Reading a Nanobody Interface with a Gimesia DUF3806 Protein

How does a binder cover greasy side chains when acidic ones lie right beside them? Burying a hydrocarbon surface is usually favorable, but stripping water from a carboxylate is costly unless a polar partner takes its place. A mostly helical site on our target, a DUF3806 domain-containing protein from Gimesia, poses this problem to a nanobody.

The target sequence: MSERQQFQDWLDYLPDFLQEFQSFMDESDQEYDYSPESLDALEEWILSHYQDTDDLLKKSESQILNLLACYIGETIIKIKGGQWELDEEPDSVYYGLPVIVLPPYGDTVCPITLATASADRRTGDFLSSLACSEE

The starting nanobody: QVQLQESGGGLVQPGGSLRLSCAASGFTLSDHSMYWVRQAPEKGLEWVSTIAFFGGLTYYKDSVKGRFTVSRDNAKNTLYLQMNSLKPEDAAQYYCATLRREGLPTYIYRGQGTQVTVSS

Here is the predicted structure of the unmutated complex.
């Protein structure tokens, strides 16, 4: 199966991944409603469960990382617009990963690396600041 | 190496039952959300059921709720789909699937599938 077909398959499962995310977080009092405030709540959850990027990148965490990335990406789309795409640029630091291509200039962000960067930077507002940035 | 092998398909009459199996190797099945999807001729893949990696939670496409039950046996590393009250619209090639991560990118892996045929 080609990388393009694997990405399309992944994208077709996105609605199910988002439902799984909601069920996974269901035991908290926090509502995950695709708002900037929900990104702060998600970041607080990440910081309470992970110490750094390496922690979140462990193979044991791959299912959770996928759910986090799906939610982060969809929230960015709802706030800034854009669409999911496969990064196929061989020299890109995101090569082979799902990214969001942002209007109007086509800049990309990678929800997987946003999740891991939030764990590493530990500011508590990294995700919402990125999602709400004017640039 | 990750492998998924579906079995248990066959020909049944409307109203009949089948139990599909998906033997997993190369990973611990209970650490992964597992999916059943199906494909009828000249149609795209259609999600049928999920069993989540957490809490044993299960989800079903509306048209199969109450008729299909997804389950797993962790000791055998095997996923099951019990299909009851089968209808002609359920006829398809059935696949089990999961996410597998090699490094950062994640992939949906499917087995070869097993054919379910429903005819009077």

Every structure and binding outcome here is a computational prediction, and none comes from an assay. Numbering runs sequentially along each chain, without an antibody scheme. Each swap is made in the nanobody and judged against the working design, the best one so far.

True or false: L57F, in CDR2, would cost the binder some of its binding.

Result: False; predicted binding is retained, with no clear gain, so the working design stays. The leucine only grazes target S23, and phenylalanine finds no lasting partner. Binder R101 also loses its contacts with target L57, K58 and S62, at no evident cost.

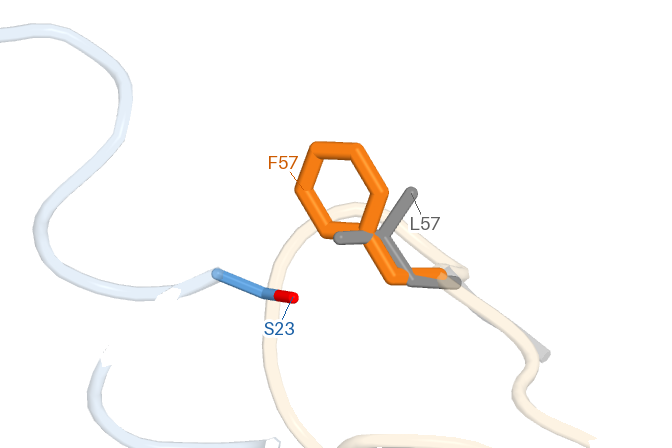
L57F beside target S23, with the old side chain gray, the new one orange and target residues blue. Each close-up shows one of several predicted models, with close polar atoms joined by dashes; some don't hold up in repeat predictions, and the text doesn't count them.

Does G55R, in CDR2, improve binding to the target?

Result: Yes, predicted binding improves, and the swap joins the working design. Glycine makes no steady contact. Arginine forms salt bridges with target D26 and E27, rests against E27 and hydrogen-bonds to the backbone of target S23. Pairing with this acidic patch probably outweighs the hydrogen bond that binder R101 loses to target K58.

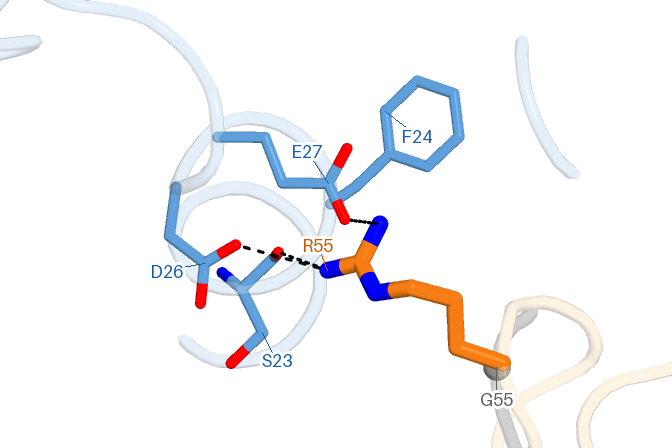
G55R with target S23, F24, D26 and E27.

Would F54Y, next door, strengthen how the binder grips the target?

Result: No, it weakens the modelled grip. Phenylalanine lies against target E20, S23 and F24, whereas tyrosine keeps only F24. Binder R55 also loses its bonds to target S23 and D26, suggesting that the added hydroxyl shifts the loop.

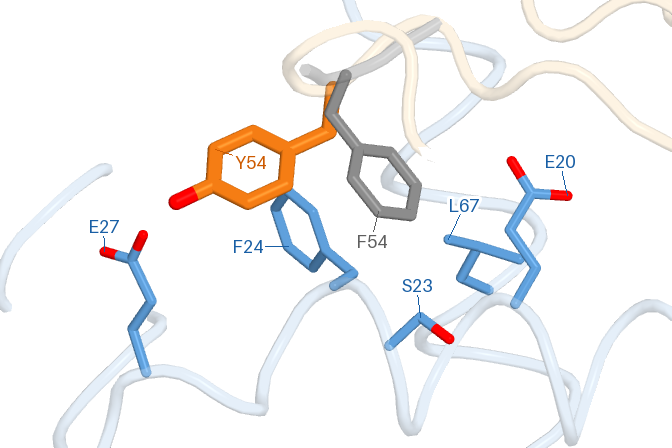
F54Y with target E20, S23, F24, E27 and L67.

Would Y35K, in CDR1, leave the nanobody binding any differently from the working design?

Result: Yes, it is predicted to bind far more weakly. Tyrosine sets its ring against target Y13 and F17 and hydrogen-bonds to target E20. The lysine variant cannot be placed reliably. Lysine could in principle pair with the acid, but it probably cannot replace the ring.

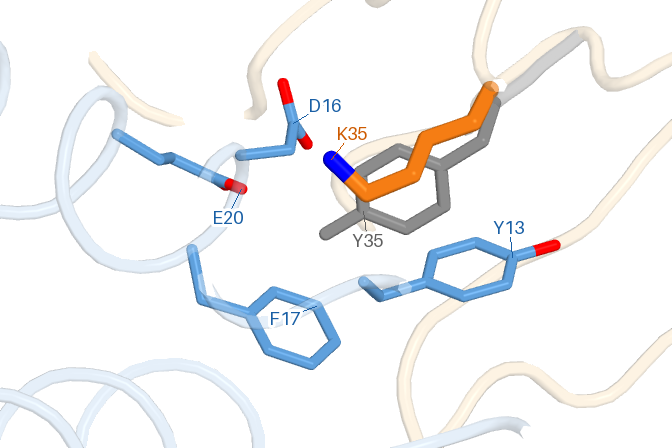
Y35K laid onto the earlier pose, with target Y13, D16, F17 and E20.

True or false: A97K, at the base of CDR3, would cost some binding.

Result: True, much of the predicted binding is lost. The small alanine sits against target Y13, and with lysine no trustworthy complex emerges. A long, charged chain probably lacks both room and water there.

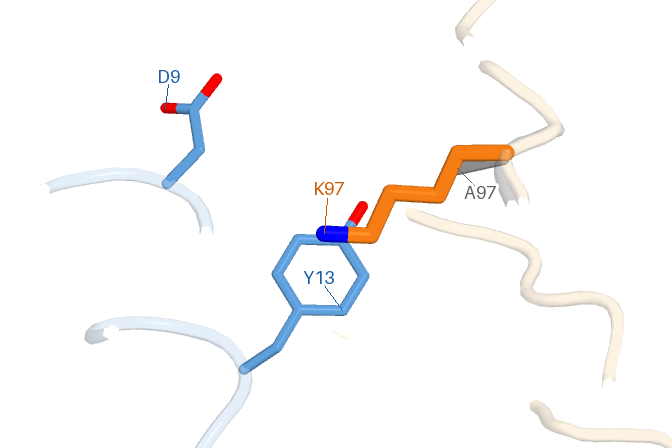
A97K laid onto the earlier pose, with target D9 and Y13.

Does F53N, in CDR2, improve binding?

Result: No, it makes computed binding far worse. Phenylalanine nestles among target F24, Q63, I64 and L67, a largely hydrophobic cluster. The variant's placement is uncertain, but a small polar amide would presumably leave that surface poorly covered.

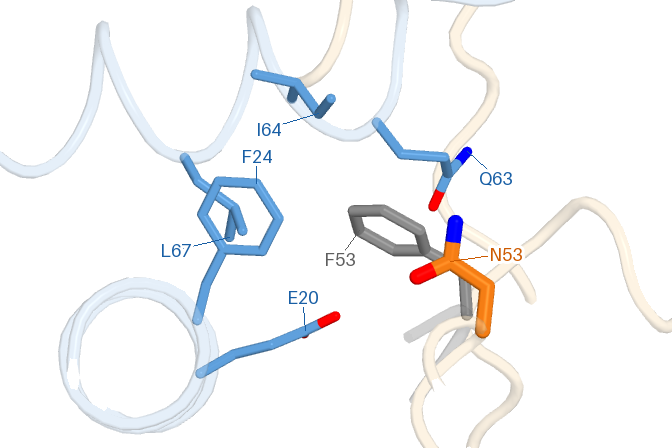
F53N laid onto the earlier pose, with target F24, Q63, I64 and L67.

Would T50I, in CDR2, strengthen the grip?

Result: No, the predicted grip is much weaker. In the working design threonine merely brushes target E20, yet the isoleucine variant has no dependable binding position. So light a contact does not explain the loss. Extra bulk near the target's acids is one possibility.

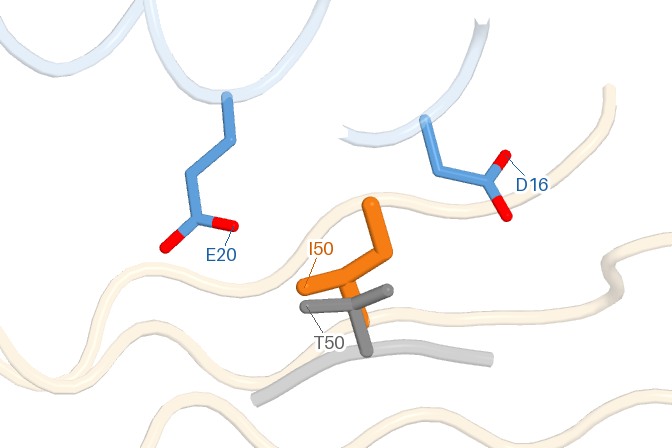
T50I with target D16 and E20.

Would I108R, in CDR3, make the nanobody bind any differently?

Result: Yes, it is expected to bind far more weakly. Isoleucine presses against target D9, Y13 and F17. Arginine might seem a match for the aspartate, but the variant's binding geometry is unresolved. The aromatic neighbors probably favor a compact hydrocarbon over a charge.

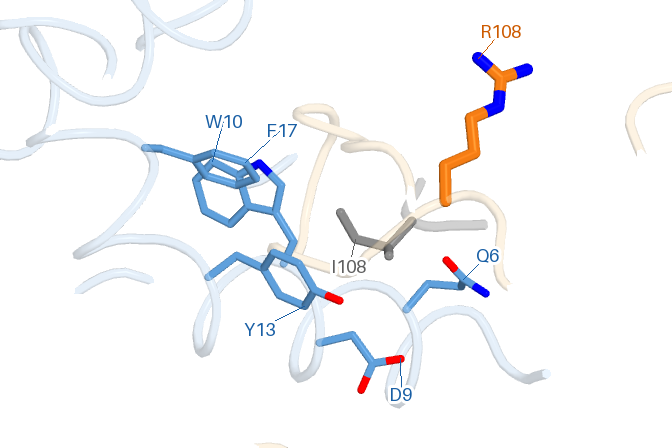
I108R laid onto the earlier pose, with target D9, W10, Y13 and F17.

True or false: R100V, in CDR3, would cost the binder some of its binding.

Result: False; predicted binding gains greatly, and the swap is carried forward with G55R. Neither side chain steadily touches the target, so direct contacts do not explain this. Elsewhere, binder Y35 and R101 gain packing with target E20 and L57, respectively, while binder I108 loses target D9. Valine, branched near the backbone, may help shape the loop.

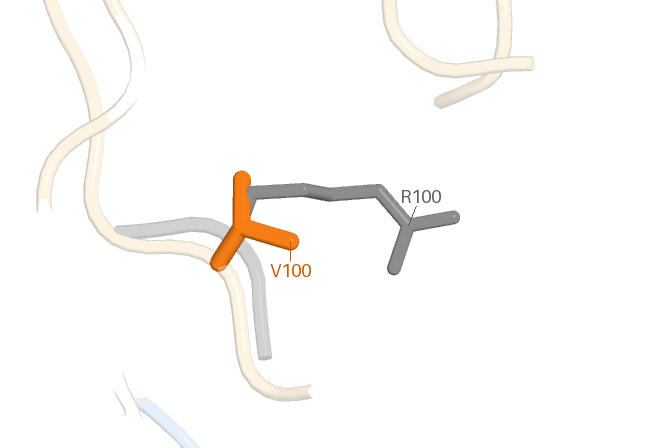
R100V, with no target residue near enough to draw.

Does R101F, one step along CDR3, improve binding?

Result: No, it makes predicted binding worse. Arginine hydrogen-bonds to the backbone of target L57 and K58 and lies along target L57 and S62. Phenylalanine keeps only the S62 contact. Its ring has no donor for a backbone carbonyl, which likely accounts for the drop.

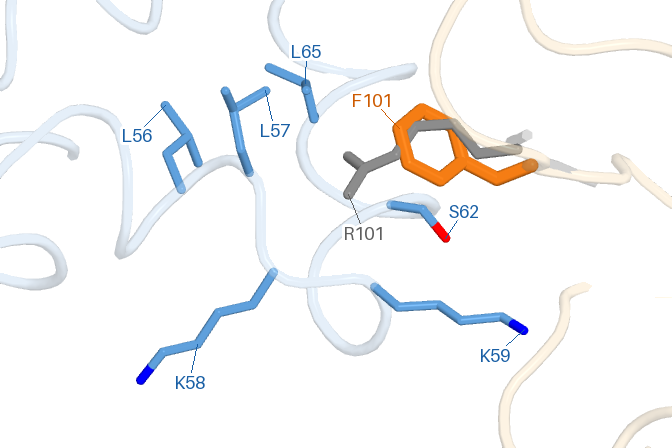
R101F with target L57, K58, S62 and L65.

Would F54I, in CDR2, tighten the binder's hold?

Result: No, it greatly weakens the modelled hold. The ring that meets target E20, S23 and F24 is gone, and no reliable arrangement is found. Since tyrosine also falls short, this position seems to prefer a flat ring without a polar tip.

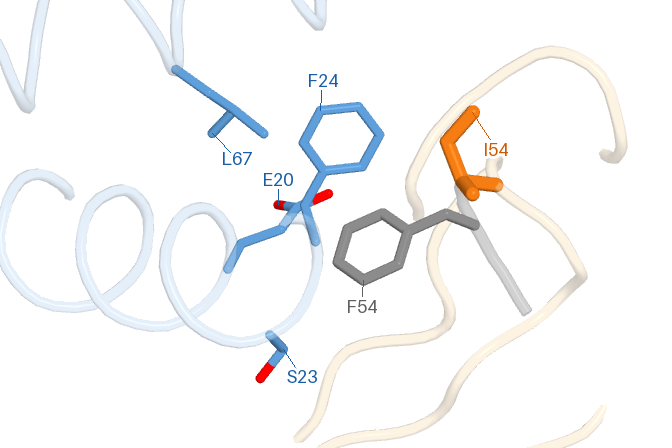
F54I with target E20, S23, F24 and L67.

Would T50H leave the nanobody binding any differently from the working design?

Result: Yes, far more weakly in the prediction. Histidine, like threonine, only skims target E20. However, binder Y35 loses its packing with target F17 and E20, and binder Y59 its packing with target S23. With both a greasy and a polar replacement faring badly, the likeliest shared problem is size.

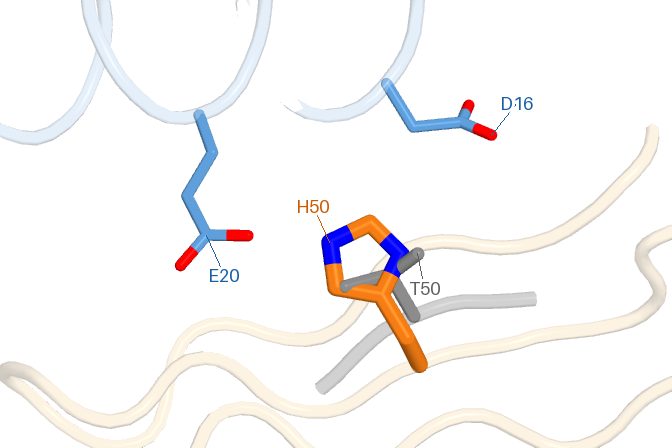
T50H with target D16 and E20.

True or false: T106F, in CDR3, would cost some binding.

Result: False; it gains predicted binding and enters the working design. Threonine hardly reaches target W10 and N66, while phenylalanine settles against target S62, L65, N66 and I112, apparently covering unused surface. Binder L99, R101 and L104 gain contacts with target F17, L65 and L57, respectively, although binder L104 gives up target I112 and binder I108 gives up target F17.

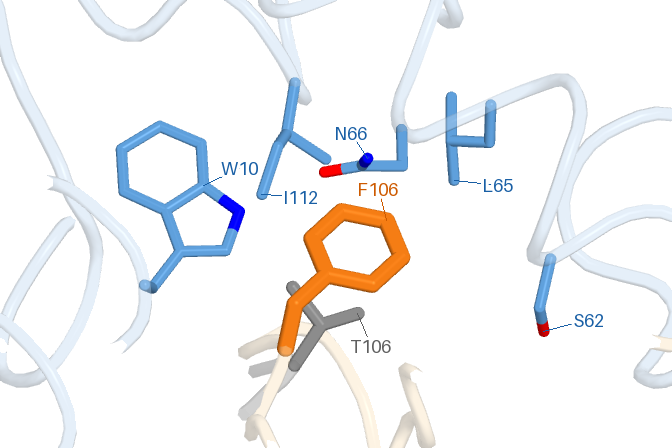
T106F with target W10, S62, L65, N66 and I112.

Does F53D, in CDR2, improve binding to the target?

Result: No, predicted binding is far worse. Aspartate removes the ring from target F24, Q63, I64 and L67, and the complex cannot be modelled with confidence. Neutral asparagine also fares badly, so lost hydrophobic packing is a likelier common cause than charge.

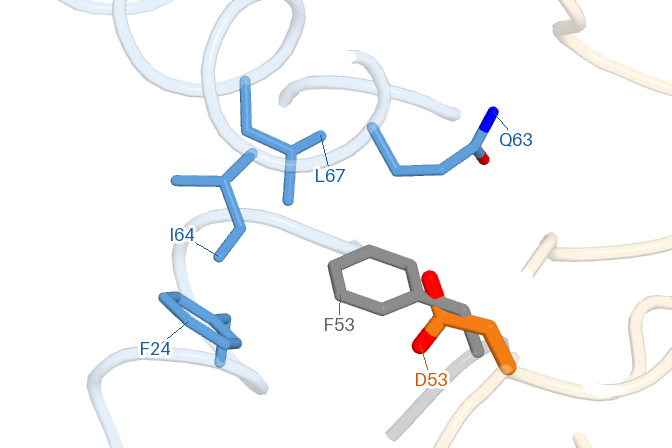
F53D laid onto the earlier pose, with target F24, Q63, I64 and L67.

Would L99K, in CDR3, strengthen the grip?

Result: No, it sharply weakens the computed grip. Leucine rests against target F17 and N66 while its backbone hydrogen-bonds to target Q63. Where the lysine variant sits is unclear, but it would plausibly bury a charge beside an aromatic ring.

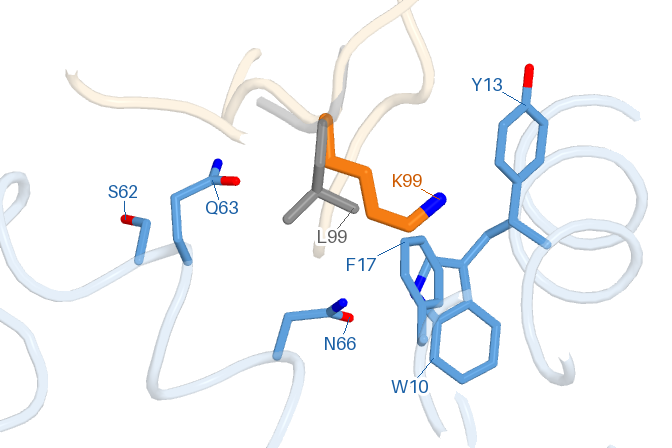
L99K laid onto the earlier pose, with target Y13, F17, Q63 and N66.

Would F106V, in CDR3, make the nanobody bind any differently?

Result: Yes, it is predicted to bind more weakly, so phenylalanine stays. Valine touches target W10 in place of target S62, L65, N66 and I112. Binder I108 regains target F17 but loses target D9, and binder R101 loses its contacts with target K58 and L65. Like threonine, valine seems too short to span this patch.

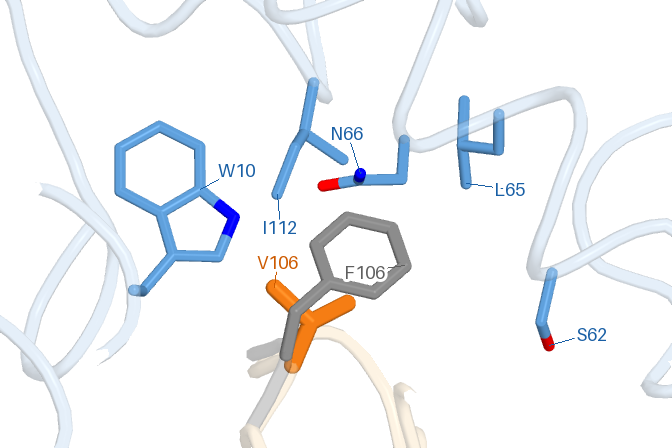
F106V with target W10, S62, L65, N66 and I112.

The best design of the series is G55R/R100V/T106F. It ranks far above the start in predicted binding, and its interface is modelled with confidence.

Its sequence: QVQLQESGGGLVQPGGSLRLSCAASGFTLSDHSMYWVRQAPEKGLEWVSTIAFFRGLTYYKDSVKGRFTVSRDNAKNTLYLQMNSLKPEDAAQYYCATLVREGLPFYIYRGQGTQVTVSS

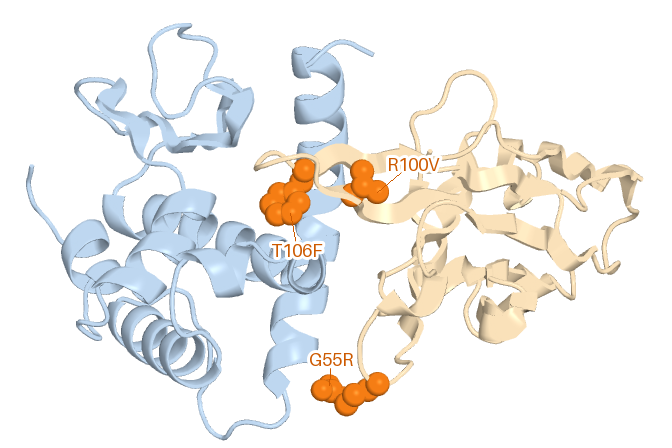
The whole final complex, with the target pale blue, the binder pale orange and the side chains of G55R/R100V/T106F as orange spheres.

So what does this target want from a binder? The predictions favor hydrophobic cover for its helices: binder F53 and F54 around target F24, binder L99 on target F17, binder I108 on target Y13, and a large ring at binder position 106 reaching target L65 and I112. Binder Y35 serves both sides of the site's chemistry, with a ring for target Y13 and a hydroxyl for target E20.

They favor arginine where it has polar partners, at binder position 55 beside target D26 and E27, and at binder position 101 beside the backbone of target L57 and K58. Among the residues tried, the binder does best with small threonine at 50, alanine at 97 and valine at 100, though the valine's benefit appears indirect.

In the binder, they disfavor long positive side chains at 35, 97, 99 and 108, however acidic the target looks, as well as small polar residues at 53, extra bulk at 50, and either tyrosine or isoleucine at 54.